# Designing a minibinder for an Htaa domain-containing protein

The target is an Htaa domain-containing protein from Pseudomonadota, possibly just one domain of it.

Target sequence: MSFKTLTWGVKASFRSYVDAAGGAVALSDGATHADDGAFVFRAVPGGDLSIASDGSAEGAARFTGTVRFEAHGGMLNVTLTDLGLEAGDDGLVLTAPQAPQNETRCAIAKLGPIEIGTDGAVILGAEITMDGMFQIADNYPPGTVMDPVRLD

Starting binder: DFFEILEKLLDAVDDLIEEVKKKLPKDNPNYFLLLKKLENMKQFLFKFIEKLKENDDDDDDDVSKKLVKRIKRYVIQYLKKKKIFIEIQAKKNQ

Structure prediction before any mutation:
């Protein structure tokens, strides 16, 4: 029931765009690369997120790690940090601090459908929200399908 | 009202598009990228306005008020950042 890592690549075409632009991607605060180029964030102890075998979810979890994208002389400047998962009445969401104040959190992606692999990993489809568009990339309108979120 | 707020934001985006055209030469490496990003913001606002018009009975609920307020805050911050970037680019071309 408890998860040790959250793996998310944002969107593969976004990563390719930053690379093609000669941009930089910096990982800090414990974030690492997965084999497929996605980013791995580590769980903060004490979360109560649970995902049942039927795919229902309850609780919340937070993850450490920071990924920063920069390109075009600073015009593209995106920071992913302090990611979280929250289950609510309307489903599971990926959360992040709401920039620039970072005093509250916002949902940056709606998560689903939920799939549970034979190895026990949970795979979550992801669709960007309006807050996610403004926090990550303004060329992804709300509802854009993003890379899936993987929990281990 | 909500529509007046959103139309003023569209006007602000248009003003910034004209600043790019006036202040930056077309061979600036960020000229067309800036225009594309500002046009994407116009399309977002236009689609949001059309959605509000289709659901006119919902304009007065607290959810719509909170959403429009968040969009206004986001767009103002977005445009301020782009204006600063445009001014920096314009100084490099002088």
């Amino acid at each position: 029931m408890s998860f040790k890592t959250l793996t998310w690549g944002v969107k593969a075409s976004f990563r390719s765009y930053v690379d093609a632009a000669g941009g930089a991607v910096a990982l800090s605060d414990g974030a690492t690369h997965a084999d497929d180029g996605a980013f791995v964030f580590r769980a903060v102890p004490g979360g109560d997120l649970s995902i049942a075998s039927d795919g229902s979810a309850e609780g919340a979890a937070r993850f450490t790690g920071t990924v920063r994208f920069e390109a075009h002389g600073g015009m593209l400047n995106v920071t992913l940090t302090d990611l979280g998962l929250e289950a609510g009445d309307d489903g599971l969401v990926l959360t992040a601090p709401q920039a620039p104040q970072n005093e509250t959190r916002c949902a940056i992606a709606k998560l689903g459908p939920i799939e549970i692999g034979t190895d026990g990993a949970v795979i979550l489809g992801a669709e960007i929200t309006m807050d996610g568009m403004f926090q990550i990339a303004d060329n992804y309108p709300p509802g854009t399908v993003m890379d899936p979120v993987r929990l281990d | 009202d909500f529509f007046e707020i959103l139309e003023k934001l569209l006007d602000a985006v248009d003003d910034l598009i004209e600043e790019v055209k006036k202040k930056l030469p077309k061979d600036n490496p960020n000229y067309f990228l800036l225009l594309k990003k500002l046009e994407n913001m116009k399309q977002f606002l236009f689609k949001f306005i059309e959605k509000l018009k289709e659901n006119d009975d919902d304009d007065d609920d607290d959810v719509s008020k909170k959403l429009v307020k968040r969009i206004k805050r986001y767009v103002i911050q977005y445009l301020k950042k782009k204006k600063i970037f445009i001014e920096i680019q314009a100084k490099k071309n002088q």

Every structure and every effect on binding here is a computer prediction, not a measurement.

## R70T

What happens when the binder's Arg70, on helix 3, becomes threonine?

The candidate ranks lower than the starting design, which remains the baseline. Arg70 lies against the target's Met130 and forms a salt bridge with Asp131, whereas the short, uncharged threonine only grazes them.

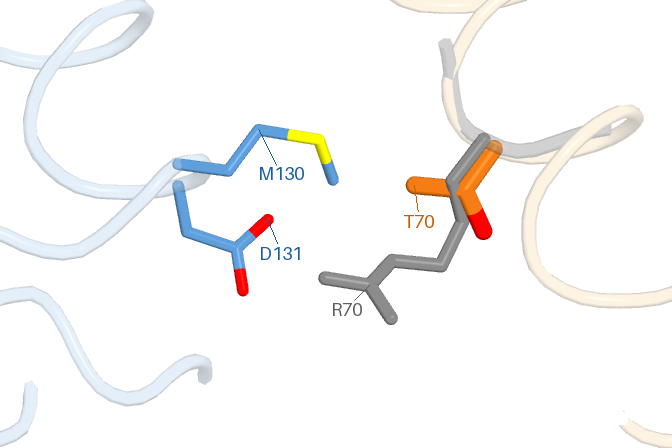
R70T beside Met130 and Asp131, with the old side chain gray, the new one orange and target residues blue. Throughout, dashed lines are the polar contacts of just the one model drawn; only those that persist from model to model count as bonds in the text.

## V75A

How does the binder fare with alanine in place of Val75 on helix 3?

It scores far below the baseline. Val75 rests on the target's Phe134, and with alanine no reliable binding pose emerges. The valine's branches probably supply packing that a lone methyl group cannot.

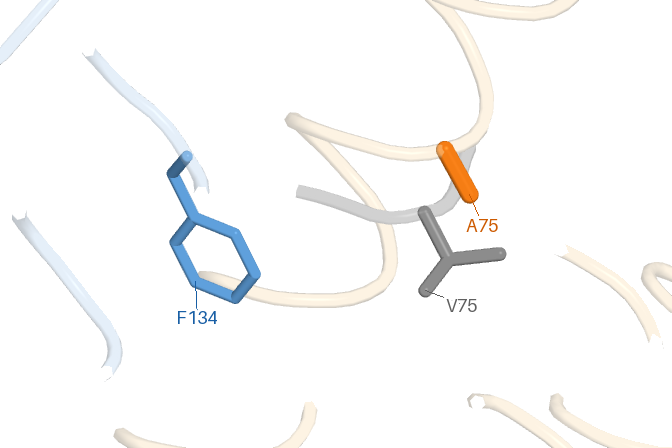
V75A near the target's Phe134.

## N30Y and R70N

What if the binder takes tyrosine at position 30, on helix 2, and asparagine at 70?

The pair is computed to be strongly unfavorable. In the baseline, Asn30 touches the target's Met75 and Arg70 pairs with Asp131. This candidate cannot be placed with confidence, and neither mutation can be singled out as the cause.

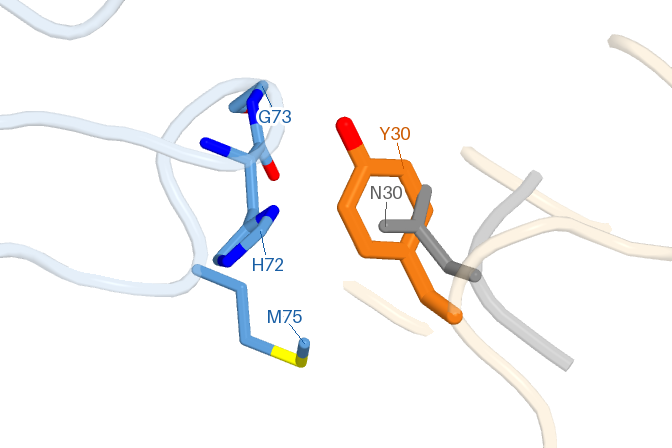
N30Y near the target's His72, Gly73 and Met75.

## F44W and Y78W

What comes of putting tryptophan at binder positions 44, on helix 2, and 78, on helix 3?

The combination is predicted to be harmful. Trp44 keeps the phenylalanine's contacts with the target's Met130, Met133 and Phe134 but loses Pro142. Trp78 still hydrogen-bonds to the target's Asp138, though its packing shifts from that residue to Phe134. Either larger ring could be a poorer fit.

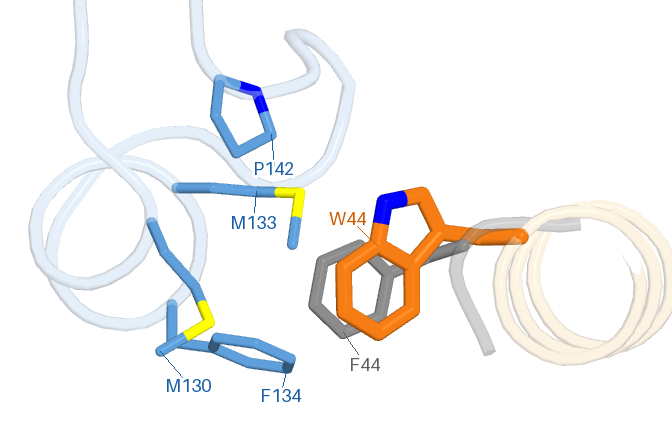
F44W among the target's Met130, Met133, Phe134 and Pro142.

## R70W

How does tryptophan compare with the binder's Arg70?

It ranks much lower, with no dependable pose. A rigid, neutral ring cannot reproduce the salt bridge to the target's Asp131, and its bulk may also be awkward beside Met130.

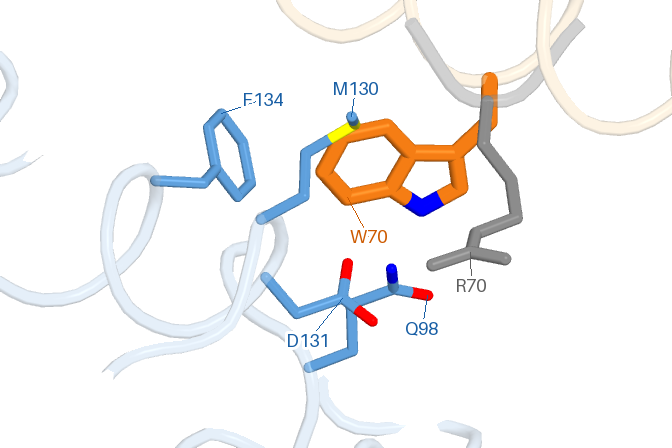
R70W with the target's Gln98, Met130, Asp131 and Phe134.

## Y74F

What does removing the hydroxyl from the binder's Tyr74, on helix 3, do?

This mutation is expected to hurt badly. Tyr74 hydrogen-bonds to the target's Gln98 and Asp131 while lying against Met130, Asp131 and Phe134. Phenylalanine retains only the Phe134 contact, suggesting that this pocket needs a polar tip.

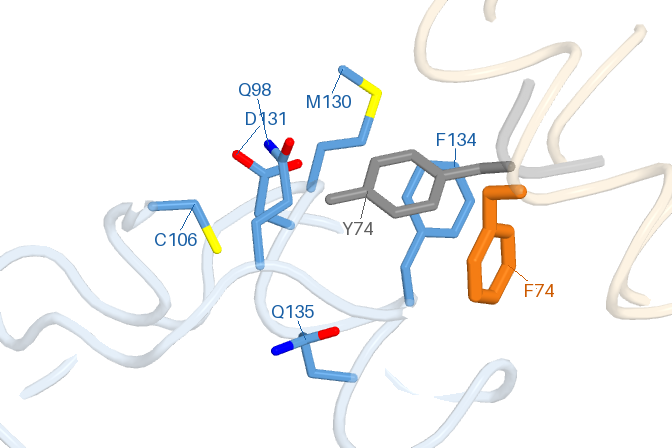
Y74F with the target's Gln98, Met130, Asp131, Phe134 and Gln135.

## Y74R

What about arginine at the same binder position?

It scores above the baseline, and Y74R is carried forward. Arg74 gives up the tyrosine's Met130 contact and Gln98 hydrogen bond, but forms a salt bridge with the target's Asp131 and hydrogen bonds to Gln135 and the Ala99 backbone. It also lies along Gln98, Phe134 and Gln135. A long chain ending in a charged donor seems well matched to this mixed surface.

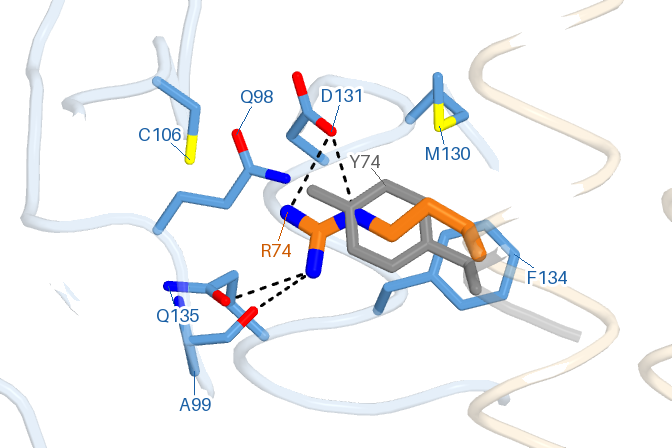
Y74R with the target's Gln98, Ala99, Asp131, Phe134 and Gln135.

## N30Y and I71L

How does the binder respond to tyrosine at 30 together with leucine at 71, on helix 3?

The pair is computed to be favorable, and both mutations join Y74R in the baseline. Where asparagine touched only the target's Met75, Tyr30 also meets His72 and hydrogen-bonds to the Gly73 backbone. Leu71 keeps the isoleucine's contact with the target's Met130 and adds Phe134. Both extend the packing, so neither gets sole credit.

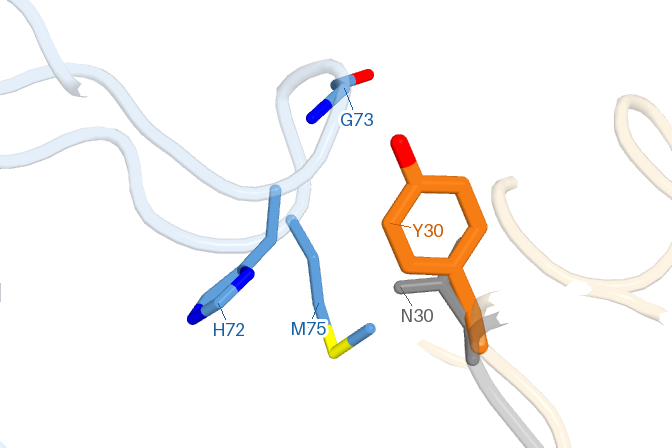
N30Y beside the target's His72, Gly73 and Met75.

## N40R and D60K

What is the effect of arginine at binder position 40, on helix 2, with lysine at 60, in a loop?

The candidate ranks about level, so the baseline stands. Neither original residue touches the target consistently. Arg40 reaches the target's Asn139, to no apparent benefit, while Lys60 finds no lasting partner.

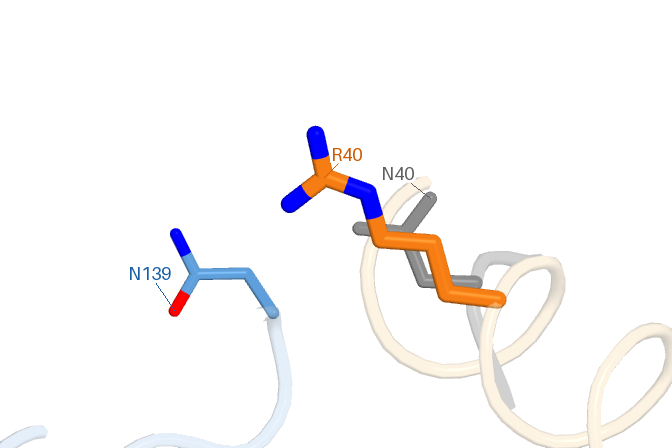
N40R next to the target's Asn139.

## F85L

What happens when leucine replaces the binder's Phe85 on helix 3?

The change is predicted to be harmful. Phe85 covers the target's Gly74 and Met75, but leucine reaches only Met75. The binder's Lys82 also loses Met75, and Tyr30 switches its backbone hydrogen bond from the target's Gly73 to His72. A flat ring probably suits this glycine-rich loop better.

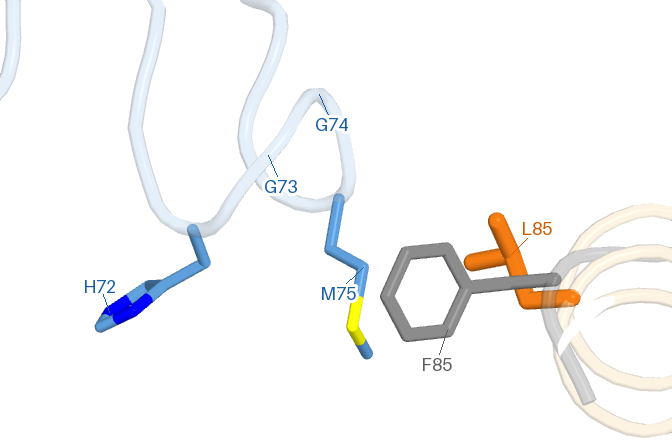
F85L by the target's His72, Gly73, Gly74 and Met75.

## M41Q and F85L

What if F85L is combined with glutamine in place of the binder's Met41 on helix 2?

This candidate scores far below the baseline, a steeper drop than with F85L alone. The contacts around position 85 change as before, and Gln41 still touches the target's Phe134 as methionine does. The extra cost points to M41Q, perhaps because a polar amide is a poor partner for that hydrophobic ring.

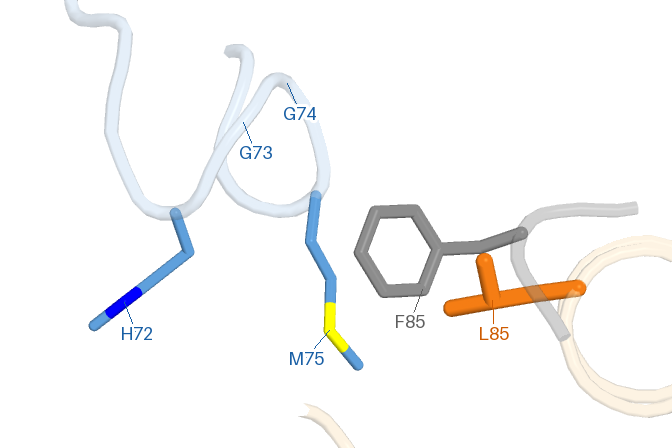
F85L, from the double mutant, by the target's Gly74 and Met75.

## R70T

How does threonine at binder position 70 fare now that Tyr30, Leu71 and Arg74 are present?

This time it is predicted to be harmless, though no improvement, and Arg70 stays. Thr70 loses the salt bridge to the target's Asp131 but holds on to Met130. With Arg74 also pairing with Asp131, the charge at 70 may now be dispensable.

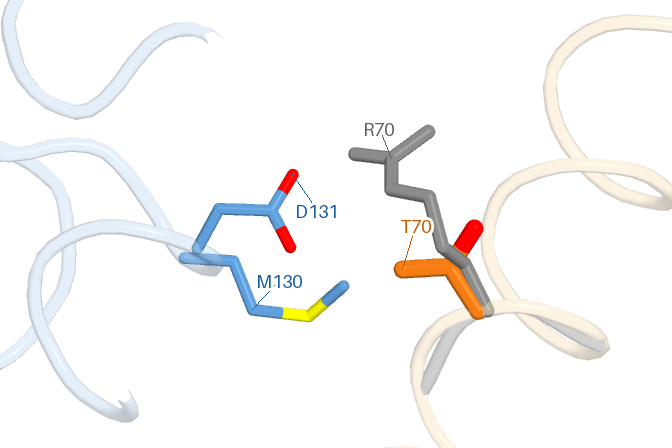
R70T beside the target's Met130 and Asp131.

## N40R and M41L

What follows from placing arginine at 40 and leucine at 41 in the binder?

The pair is computed to be roughly neutral and is not kept. Arg40 adds packing and a hydrogen bond with the target's Asn139, while the binder's Arg74 loses its packing against Gln135. Leu41 meets the target's Phe134 just as methionine does, consistent with this position favoring a nonpolar side chain.

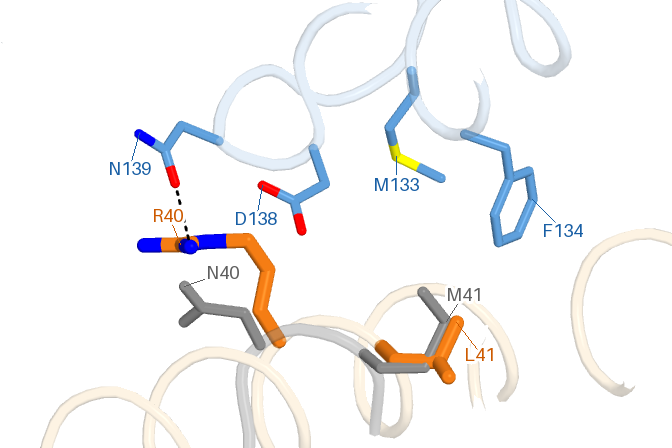
M41L and N40R with the target's Met133, Phe134, Asp138 and Asn139.

## F85P

How does proline do in place of the binder's Phe85?

It is expected to hurt severely, and the binder's placement becomes uncertain. Proline removes the aromatic cover over the target's Gly74 and Met75. Lacking a backbone hydrogen-bond donor, it may also disrupt helix 3.

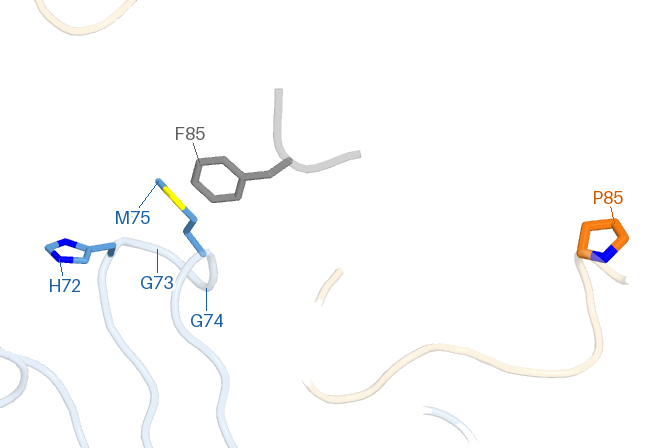
F85P laid onto the earlier design's pose, near the target's Gly74 and Met75.

## L71Y and Q77E

What do tyrosine at 71 and glutamate at 77, both on the binder's helix 3, bring?

Together they rank lower than the baseline. Tyr71 keeps the target's Met130 but loses the leucine's Phe134 contact, and the binder's Leu67 comes away from Met130. Gln77 only brushes the target's Ala99 and Pro100, and Glu77 has no stable contact. Poorer packing is a plausible cause, but the mutations are not tested separately.

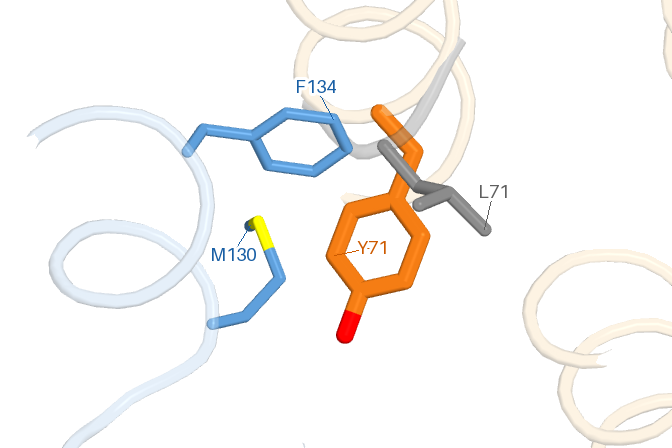
L71Y beside the target's Met130 and Phe134.

## D11K

What does reversing the charge of the binder's Asp11, on helix 1, do?

The candidate scores about the same and is not adopted. Neither aspartate nor lysine engages the target here, which probably explains the lack of effect.

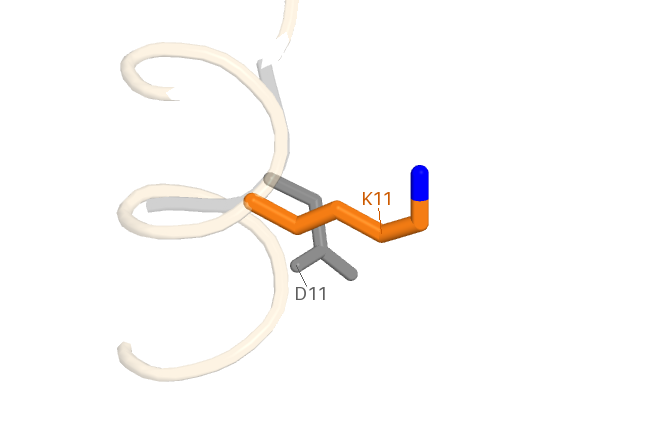
D11K, with no target residue close enough to be drawn.

## The best design and what the target favors

The best design carries N30Y, I71L and Y74R. It ranks far above the start, with a confidently predicted interface.

Final binder: DFFEILEKLLDAVDDLIEEVKKKLPKDNPYYFLLLKKLENMKQFLFKFIEKLKENDDDDDDDVSKKLVKRLKRRVIQYLKKKKIFIEIQAKKNQ

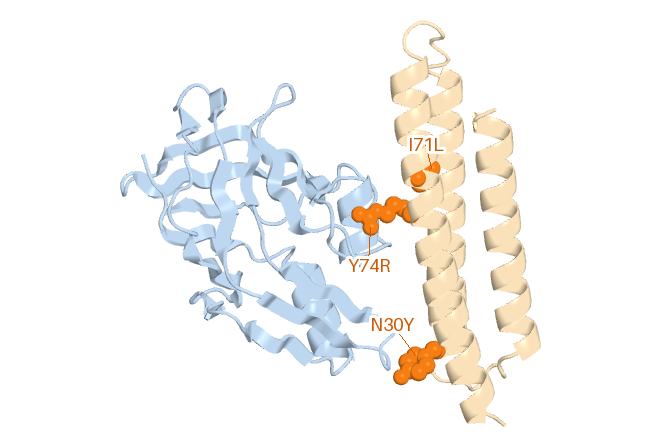
The whole final complex, with the target pale blue, the binder pale orange and the changed side chains as orange spheres.

The predictions favor hydrophobic cover over the target's Met130, Met133 and Phe134, supplied by the binder's Met41, Phe44, Leu67, Leu71 and Val75. They argue against shrinking Val75 or making position 41 polar. Larger rings at 44, 71 and 78 appear only in pairs of mutations that rank lower.

Beside that patch, they favor polar partners for the target's acids. Binder position 74 does best with arginine, which reaches Asp131 and Gln135, and poorly with phenylalanine. Arg70 also pairs with Asp131, though threonine is tolerated there in the improved design. The binder's Lys37 and Tyr78 engage the target's Asp138.

Around the target's loop from His72 to Met75, the favored design sets the rings of Tyr30 and Phe85 alongside Leu33, Leu34, Lys37 and Lys82. Position 85 is predicted to need its aromatic ring, with leucine and especially proline best avoided. Adding positive charge at binder positions 11, 40 and 60 brings no computed gain.